Designing a nanobody against a Nocardioides N-acetyltransferase

This site on an N-acetyltransferase from Nocardioides poses a problem of mixed chemistry. Its strands present aliphatic and aromatic side chains among histidines, glutamates and arginines, so a binder must cover nonpolar surface without stranding the polar groups beside it. All structures and outcomes described here come from computer models, and none has been checked by experiment.

Target sequence: MDVTVQENAAAHRYEAVDETGAVAGFVEFVDHRGTRLLFHTEVDDAYEGQGVGGALARQVLDQALAAGLDVRVTCPFLTSWIGRHPEYADKVTLG

Starting nanobody (VHH): QVQLQESGGGLVQAGGSLRLSCAASGTIVNINLMGWYRQAPGKEREFVAAIIDGGEDVYADSVKGRFTISRDNAKNTVYLQMNSLKPEDTAVYYCAVLQPTEGGDKSKRYWGQGTQVTVSS

In silico complex, binder last:
Amino acid sequence: MDVTVQENAAAHRYEAVDETGAVAGFVEFVDHRGTRLLFHTEVDDAYEGQGVGGALARQVLDQALAAGLDVRVTCPFLTSWIGRHPEYADKVTLG
Amino acid sequence: QVQLQESGGGLVQAGGSLRLSCAASGTIVNINLMGWYRQAPGKEREFVAAIIDGGEDVYADSVKGRFTISRDNAKNTVYLQMNSLKPEDTAVYYCAVLQPTEGGDKSKRYWGQGTQVTVSS
């Protein structure tokens, strides 16, 4: 499943959008004390098992870091994902 | 599984104060976040304030300095003290809990029914 992550600033989330324009998943954030706190991730049940979670995680982190943001992660999904992708571990704050 | 009951909404004049409360019950495992969102007519539901795992308070910029979130020591209850209210704060306020699903690396969000806050000028 190919998804593209887009920032929805009004909704304060990154959205994984499929080829039809449907939102397959999202990461919620709040900007707090100079950091972007990524606190909640959902993947729509219809898209489970299709690699959307990993694509969402990678693209969100890549986009936030490329924007020069100070990134903090508290959501369990991204914390676990980063544990399996250590190239991100020293680029964000976990916890 | 998790039930949330909000209370404390109402009509208040600008500059006034209200205190919202939310009690969580049901199957509670490990709360990642407990707090408040709001939704004004015609707008997306937006984050307001929460207590996250570890006890830290987090606020949206629009309410920082005016709103204070706190937790009852008996736990599973959070309060939102809303001071210096503005007409822009008019919304339905929803309590939310995030907790892990079985397996532990995903979260589920539970919503309350909402409580109306109306701030008149």

Residues are numbered sequentially along each chain, without an antibody numbering scheme. Mutations are always in the binder, and each variant is made from and compared with the reference, the best design up to that point.

The first variant combines D105E and S107D in CDR3. D105 forms a backbone hydrogen bond with target F77, while S107 only grazes target H40 and P76. The pair is predicted to improve binding and becomes the reference. E105 keeps the backbone bond, and D107 hydrogen-bonds to H40 and packs against P76, which probably explains the gain despite binder E44 now lying near the like-charged target E15.

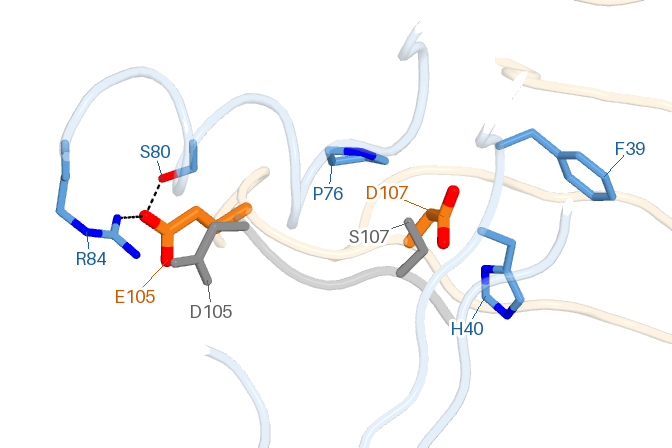
D105E and S107D near target H40, P76 and S80, with old side chains in gray, new ones in orange and target residues in blue. The close-ups each come from a single predicted structure, whose polar contacts are dashed; only those that persist from model to model count as bonds in the text.

V29S and N32W in CDR1 come with D57T in CDR2. V29 has no lasting contact, N32 brushes target P76, and D57 brushes target H32. This variant ranks lower. W32 packs against target F39, T74 and P76 while the other positions change little, so the contacts do not explain the loss.

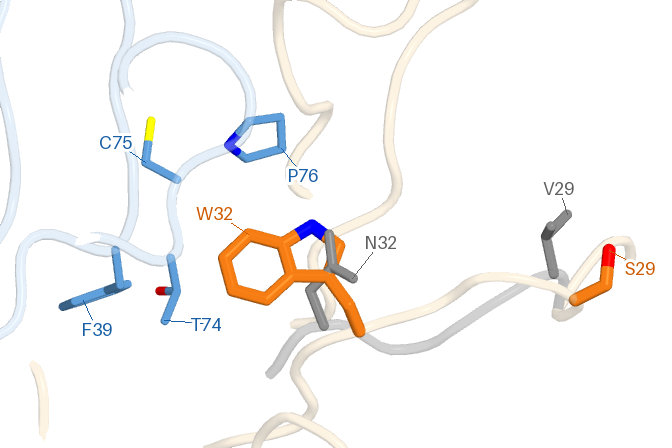
N32W and V29S, with target F39, T74 and P76.

E56Q, Y59F and R109K alter a salt bridge to target R72, a marginal contact around target V30, and an arginine that bridges target E28 and E42 while resting on H40. Binding is predicted to suffer. Q56 offers R72 only a hydrogen bond, F59 stays marginal, and K109 keeps E28 and H40 but loses E42. Weaker charge pairing is a plausible cause.

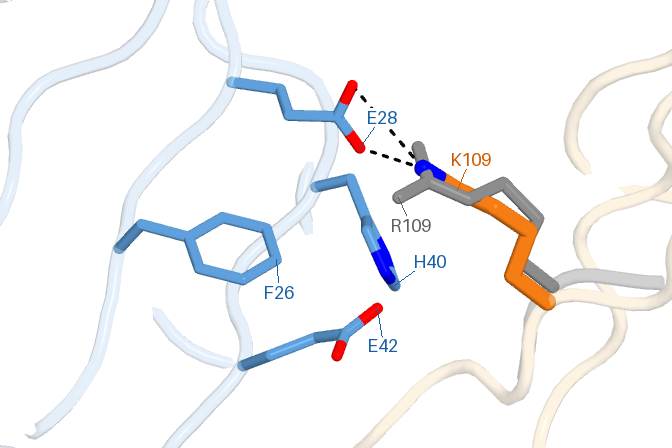
R109K beside target E28, H40 and E42.

K106N and D107Y replace a lysine that here just reaches target P76 and the aspartate bonded to target H40. The variant ranks far lower, with no reliable binding pose. A bulky tyrosine may not fit where the small carboxylate sits.

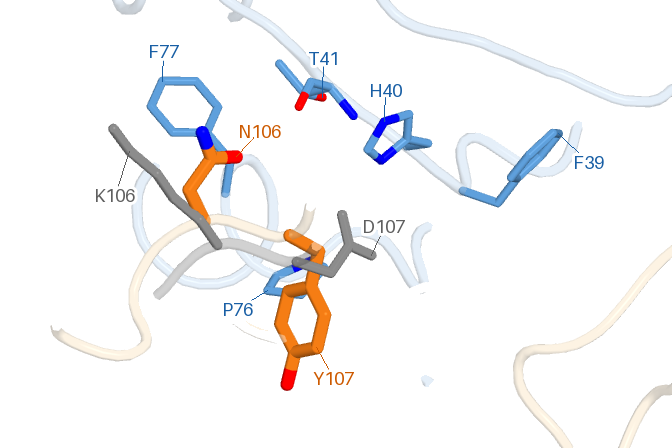
D107Y and K106N laid onto the reference pose, near target H40, P76 and F77.

D107Y next appears with Y59F, G104H and R109Q. Y59 and G104 are peripheral, whereas D107 and R109 both touch target H40, and R109 pairs with target E28 and E42. These mutations are predicted to impair binding severely, again leaving the pose uncertain. Suspicion falls on the shared tyrosine, although losing the arginine's charge could also contribute.

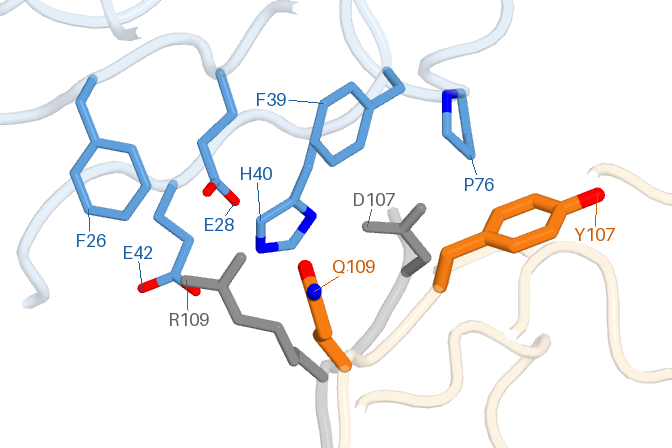
D107Y and R109Q laid onto the reference pose, near target E28, H40, E42 and P76.

Another variant joins V29S, I52Y, V58F and the reversion E105D. In CDR2, I52 lies against target L37 and V58 against target V30; V29 is free, and E105 bonds to the backbone of target F77. It ranks higher, and all four mutations are carried forward. Y52 packs on and hydrogen-bonds to target T74, F58 spreads across V30, L37 and F39, and D105 retains the backbone bond. The aromatic rings likely supply the gain by covering more surface.

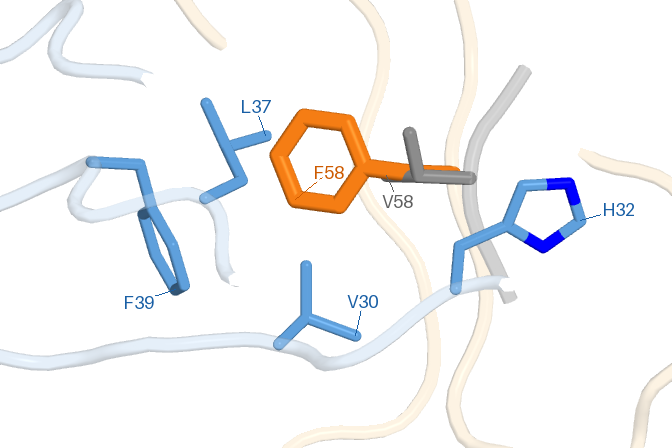
V58F with target V30, H32, L37 and F39.

L33S, F58W, D107A and R109Y are then combined. L33 and F58 share target F39, D107 now only packs on target P76, and R109 holds its glutamate partners. A large loss of binding is predicted, and no dependable pose emerges. With nonpolar and charged contacts altered together, the cause cannot be assigned.

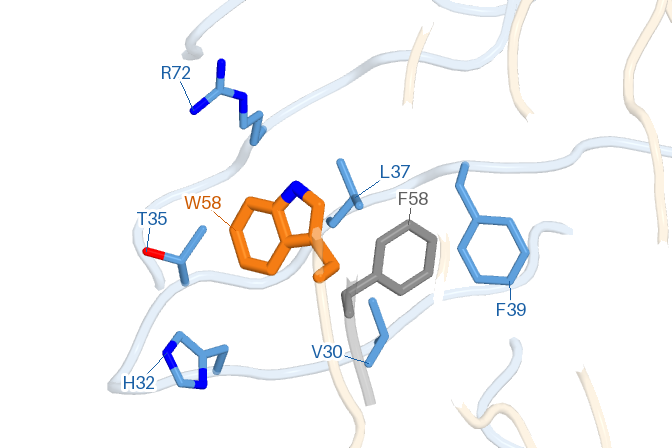
F58W with target V30, L37, F39 and R72.

Y52T, L98I and R109Q change the tyrosine bonded to target T74 and two CDR3 residues lying against target H40. This design falls far lower in rank and cannot be placed with confidence. Threonine may be too short to reach T74, and glutamine cannot form the arginine's salt bridges.

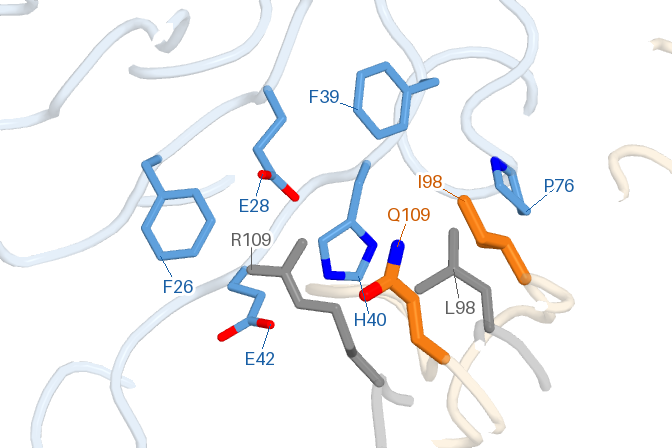
R109Q and L98I near target E28, H40 and E42.

M34K affects a CDR1 residue without stable target contact, and the accompanying D107S affects the aspartate on target P76. Together they are predicted to impair binding greatly. S107 still packs on P76 and K34 finds no partner, leaving the contacts uninformative. Because this methionine usually faces a nanobody's core, a buried charge is one possibility.

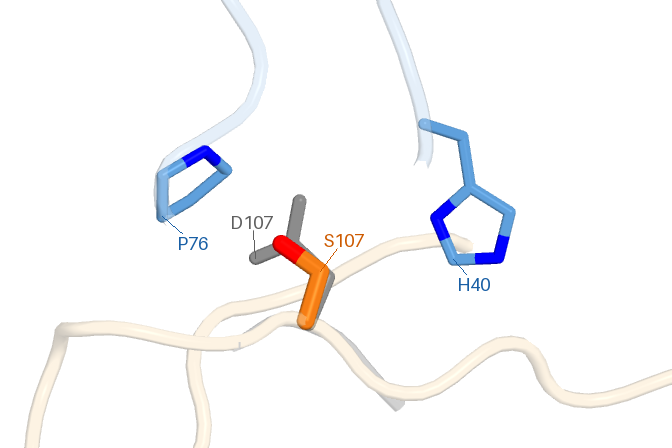
D107S beside target H40 and P76.

In the variant with D53S, K106Y and D107E, the original D53 is free, K106 now forms a salt bridge with target E48, and D107 rests on target P76. The ranking is essentially unchanged, and the reference stays. Y106 packs on target F77, E107 keeps P76, and binder E56 gains a hydrogen bond to target H32. These contacts may offset the lost salt bridge.

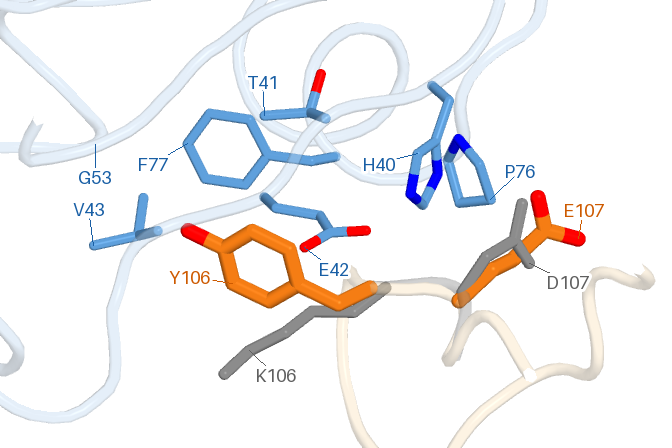
D107E and K106Y near target H40, P76 and F77.

L98N, T101L and E102P all lie in CDR3, and of the original residues only L98 has a steady contact, packing against target H40. The set is predicted to improve binding and becomes the reference. N98 hydrogen-bonds to H40, and framework F47 gains target H12, although Y52 loses its packing on T74 and R109 its bridge to E42. An amide may suit the polar imidazole better than leucine does; L101 and P102 make no steady contact but could shape the loop.

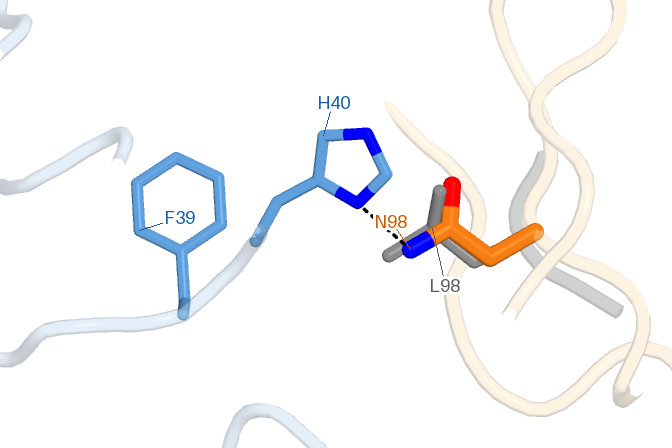
L98N beside target F39 and H40.

Y52N and D57Q replace the hydrogen-bond partner of target T74 and a residue skimming target H32. The result ranks lower. Neither new side chain holds a contact, binder F58 loses target F39, and binder E44 loses a hydrogen bond to target N8. Asparagine is polar but presumably lacks the tyrosine's reach.

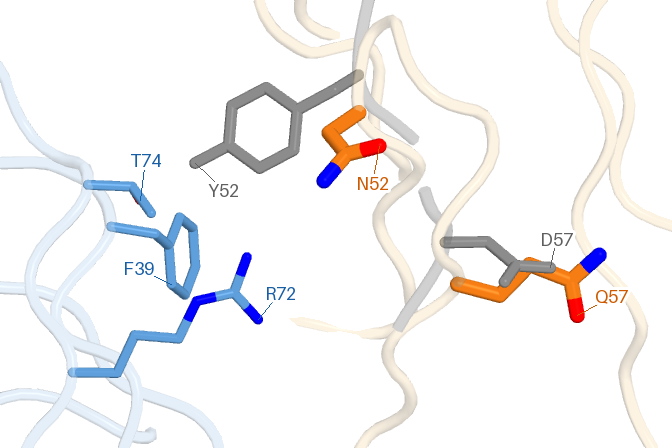
Y52N and D57Q, with target F39, R72 and T74.

L33F and D105E modify the leucine on target F39 and the aspartate bonded to the backbone of target F77. The prediction is for impaired binding. F33 keeps F39, and E105 adds a hydrogen bond to target S80 and a salt bridge to R84, but binder F47 and F58 lose target H12 and H32, respectively. As E105 was compatible with an earlier gain, the larger F33 may be disturbing its neighbours.

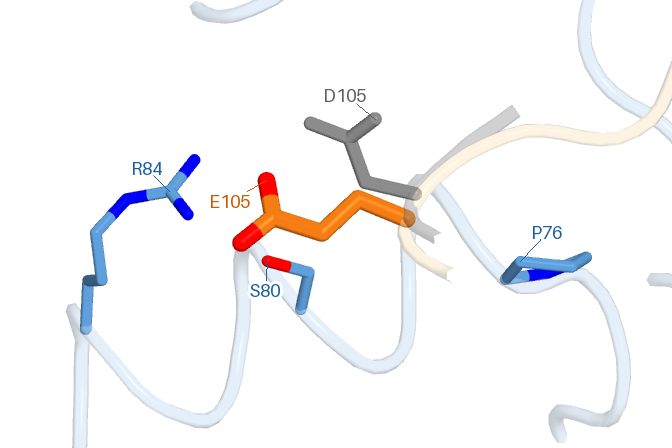
D105E near target P76, S80 and R84.

D57Q and Y59F, at marginal positions, accompany K106W, at the lysine paired with target E48. This combination ranks lower. W106 packs on target T41, E42, V43 and F77, and new hydrogen bonds reach target H32 and S80, yet binder F47 and F58 again lose their histidine contacts. The added packing apparently fails to repay those losses and the salt bridge.

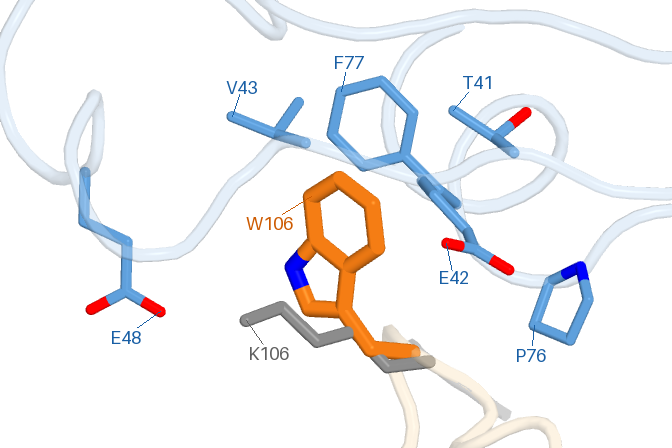
K106W with target T41, E42, V43, E48 and F77.

D57Y, F58R and D105S replace a peripheral aspartate, the ring covering target V30, H32, L37 and F39, and the backbone partner of target F77. Predicted binding is far poorer, with no well-defined pose. Placing a charge on that largely nonpolar patch is the likeliest cause.

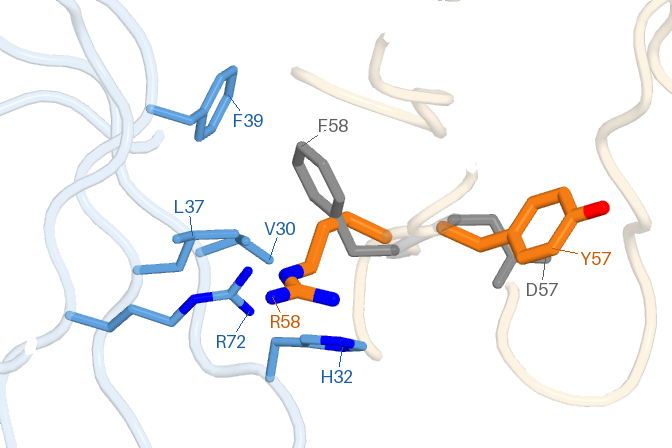
F58R and D57Y laid onto the reference pose, near target V30, L37, F39 and R72.

E56I, F58I, N98S and D105G alter the salt bridge to target R72, the same covering ring, and the hydrogen bonds to target H40 and F77. The variant ranks much lower, and its pose shifts. I58 retains V30, L37 and F39, but I56 and G105 lose their partners and S98 scarcely reaches H40. New contacts from binder Y52 and R109 seem unable to replace these polar anchors.

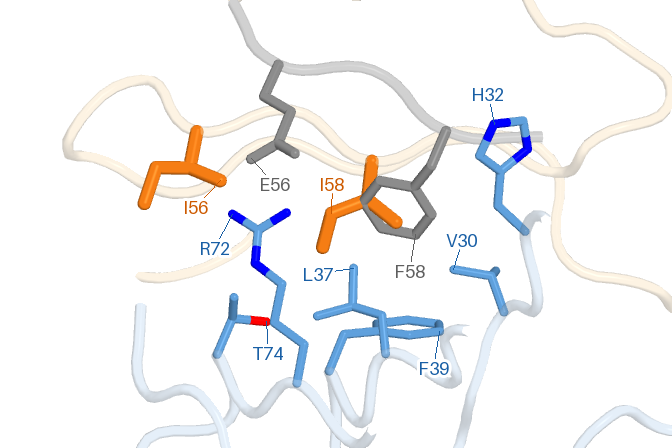
F58I and E56I with target V30, L37, F39 and R72.

Y52F, E56T, F58V and Y59D change the CDR2 residues that meet target T74, R72 and the patch around V30. They are predicted to impair binding substantially. F52 lacks the hydroxyl for T74 and settles on target L37 and F39, T56 loses R72, V58 covers only V30, and D59 remains marginal. The losses probably compound.

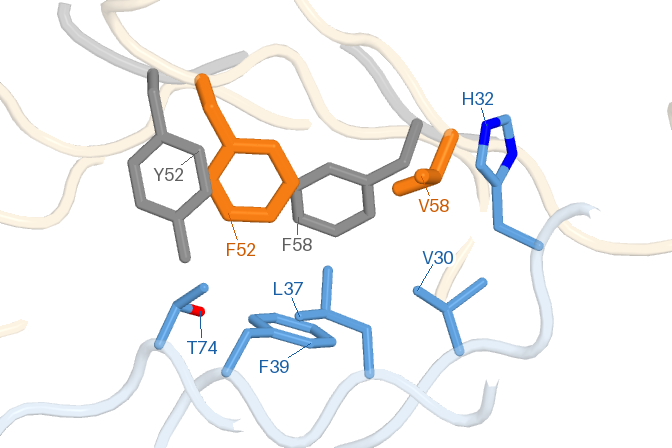
F58V and Y52F with target V30, L37, F39 and T74.

The best design is therefore the reference established by L98N, T101L and E102P, which also carries V29S, I52Y, V58F and S107D. It ranks far higher than the starting nanobody, and its interface is modelled with confidence.

Final sequence: QVQLQESGGGLVQAGGSLRLSCAASGTISNINLMGWYRQAPGKEREFVAAIYDGGEDFYADSVKGRFTISRDNAKNTVYLQMNSLKPEDTAVYYCAVNQPLPGGDKDKRYWGQGTQVTVSS

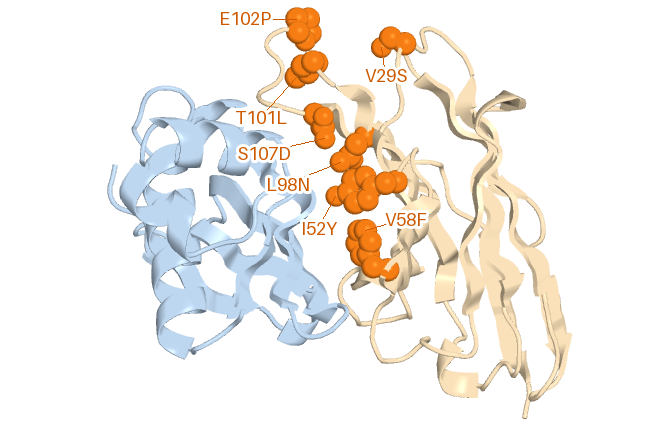
The final complex, with the target in pale blue, the binder in pale orange and side chains that differ from the start as orange spheres.

Because mutations came in groups, the preferences at individual positions remain inferences. The predictions favor nonpolar cover for target V30, L37 and F39, shared among binder L33, F47 and F58. Around this centre they favor matched polar partners: binder Y52 for target T74, E56 for R72, N98 for H40, and R109 with Y37 for E28. Binder D105 secures the backbone of target F77, an acidic residue at 107 suits the space beside target P76, and K106 pairs with target E48, although tyrosine appears tolerable there. The predictions disfavor a charge at binder position 58, shortening Y52 or F58, a bulky ring at 107, and neutralizing E56 or R109. Tryptophans that add packing at 32 or 106 bring no predicted benefit in the combinations tried.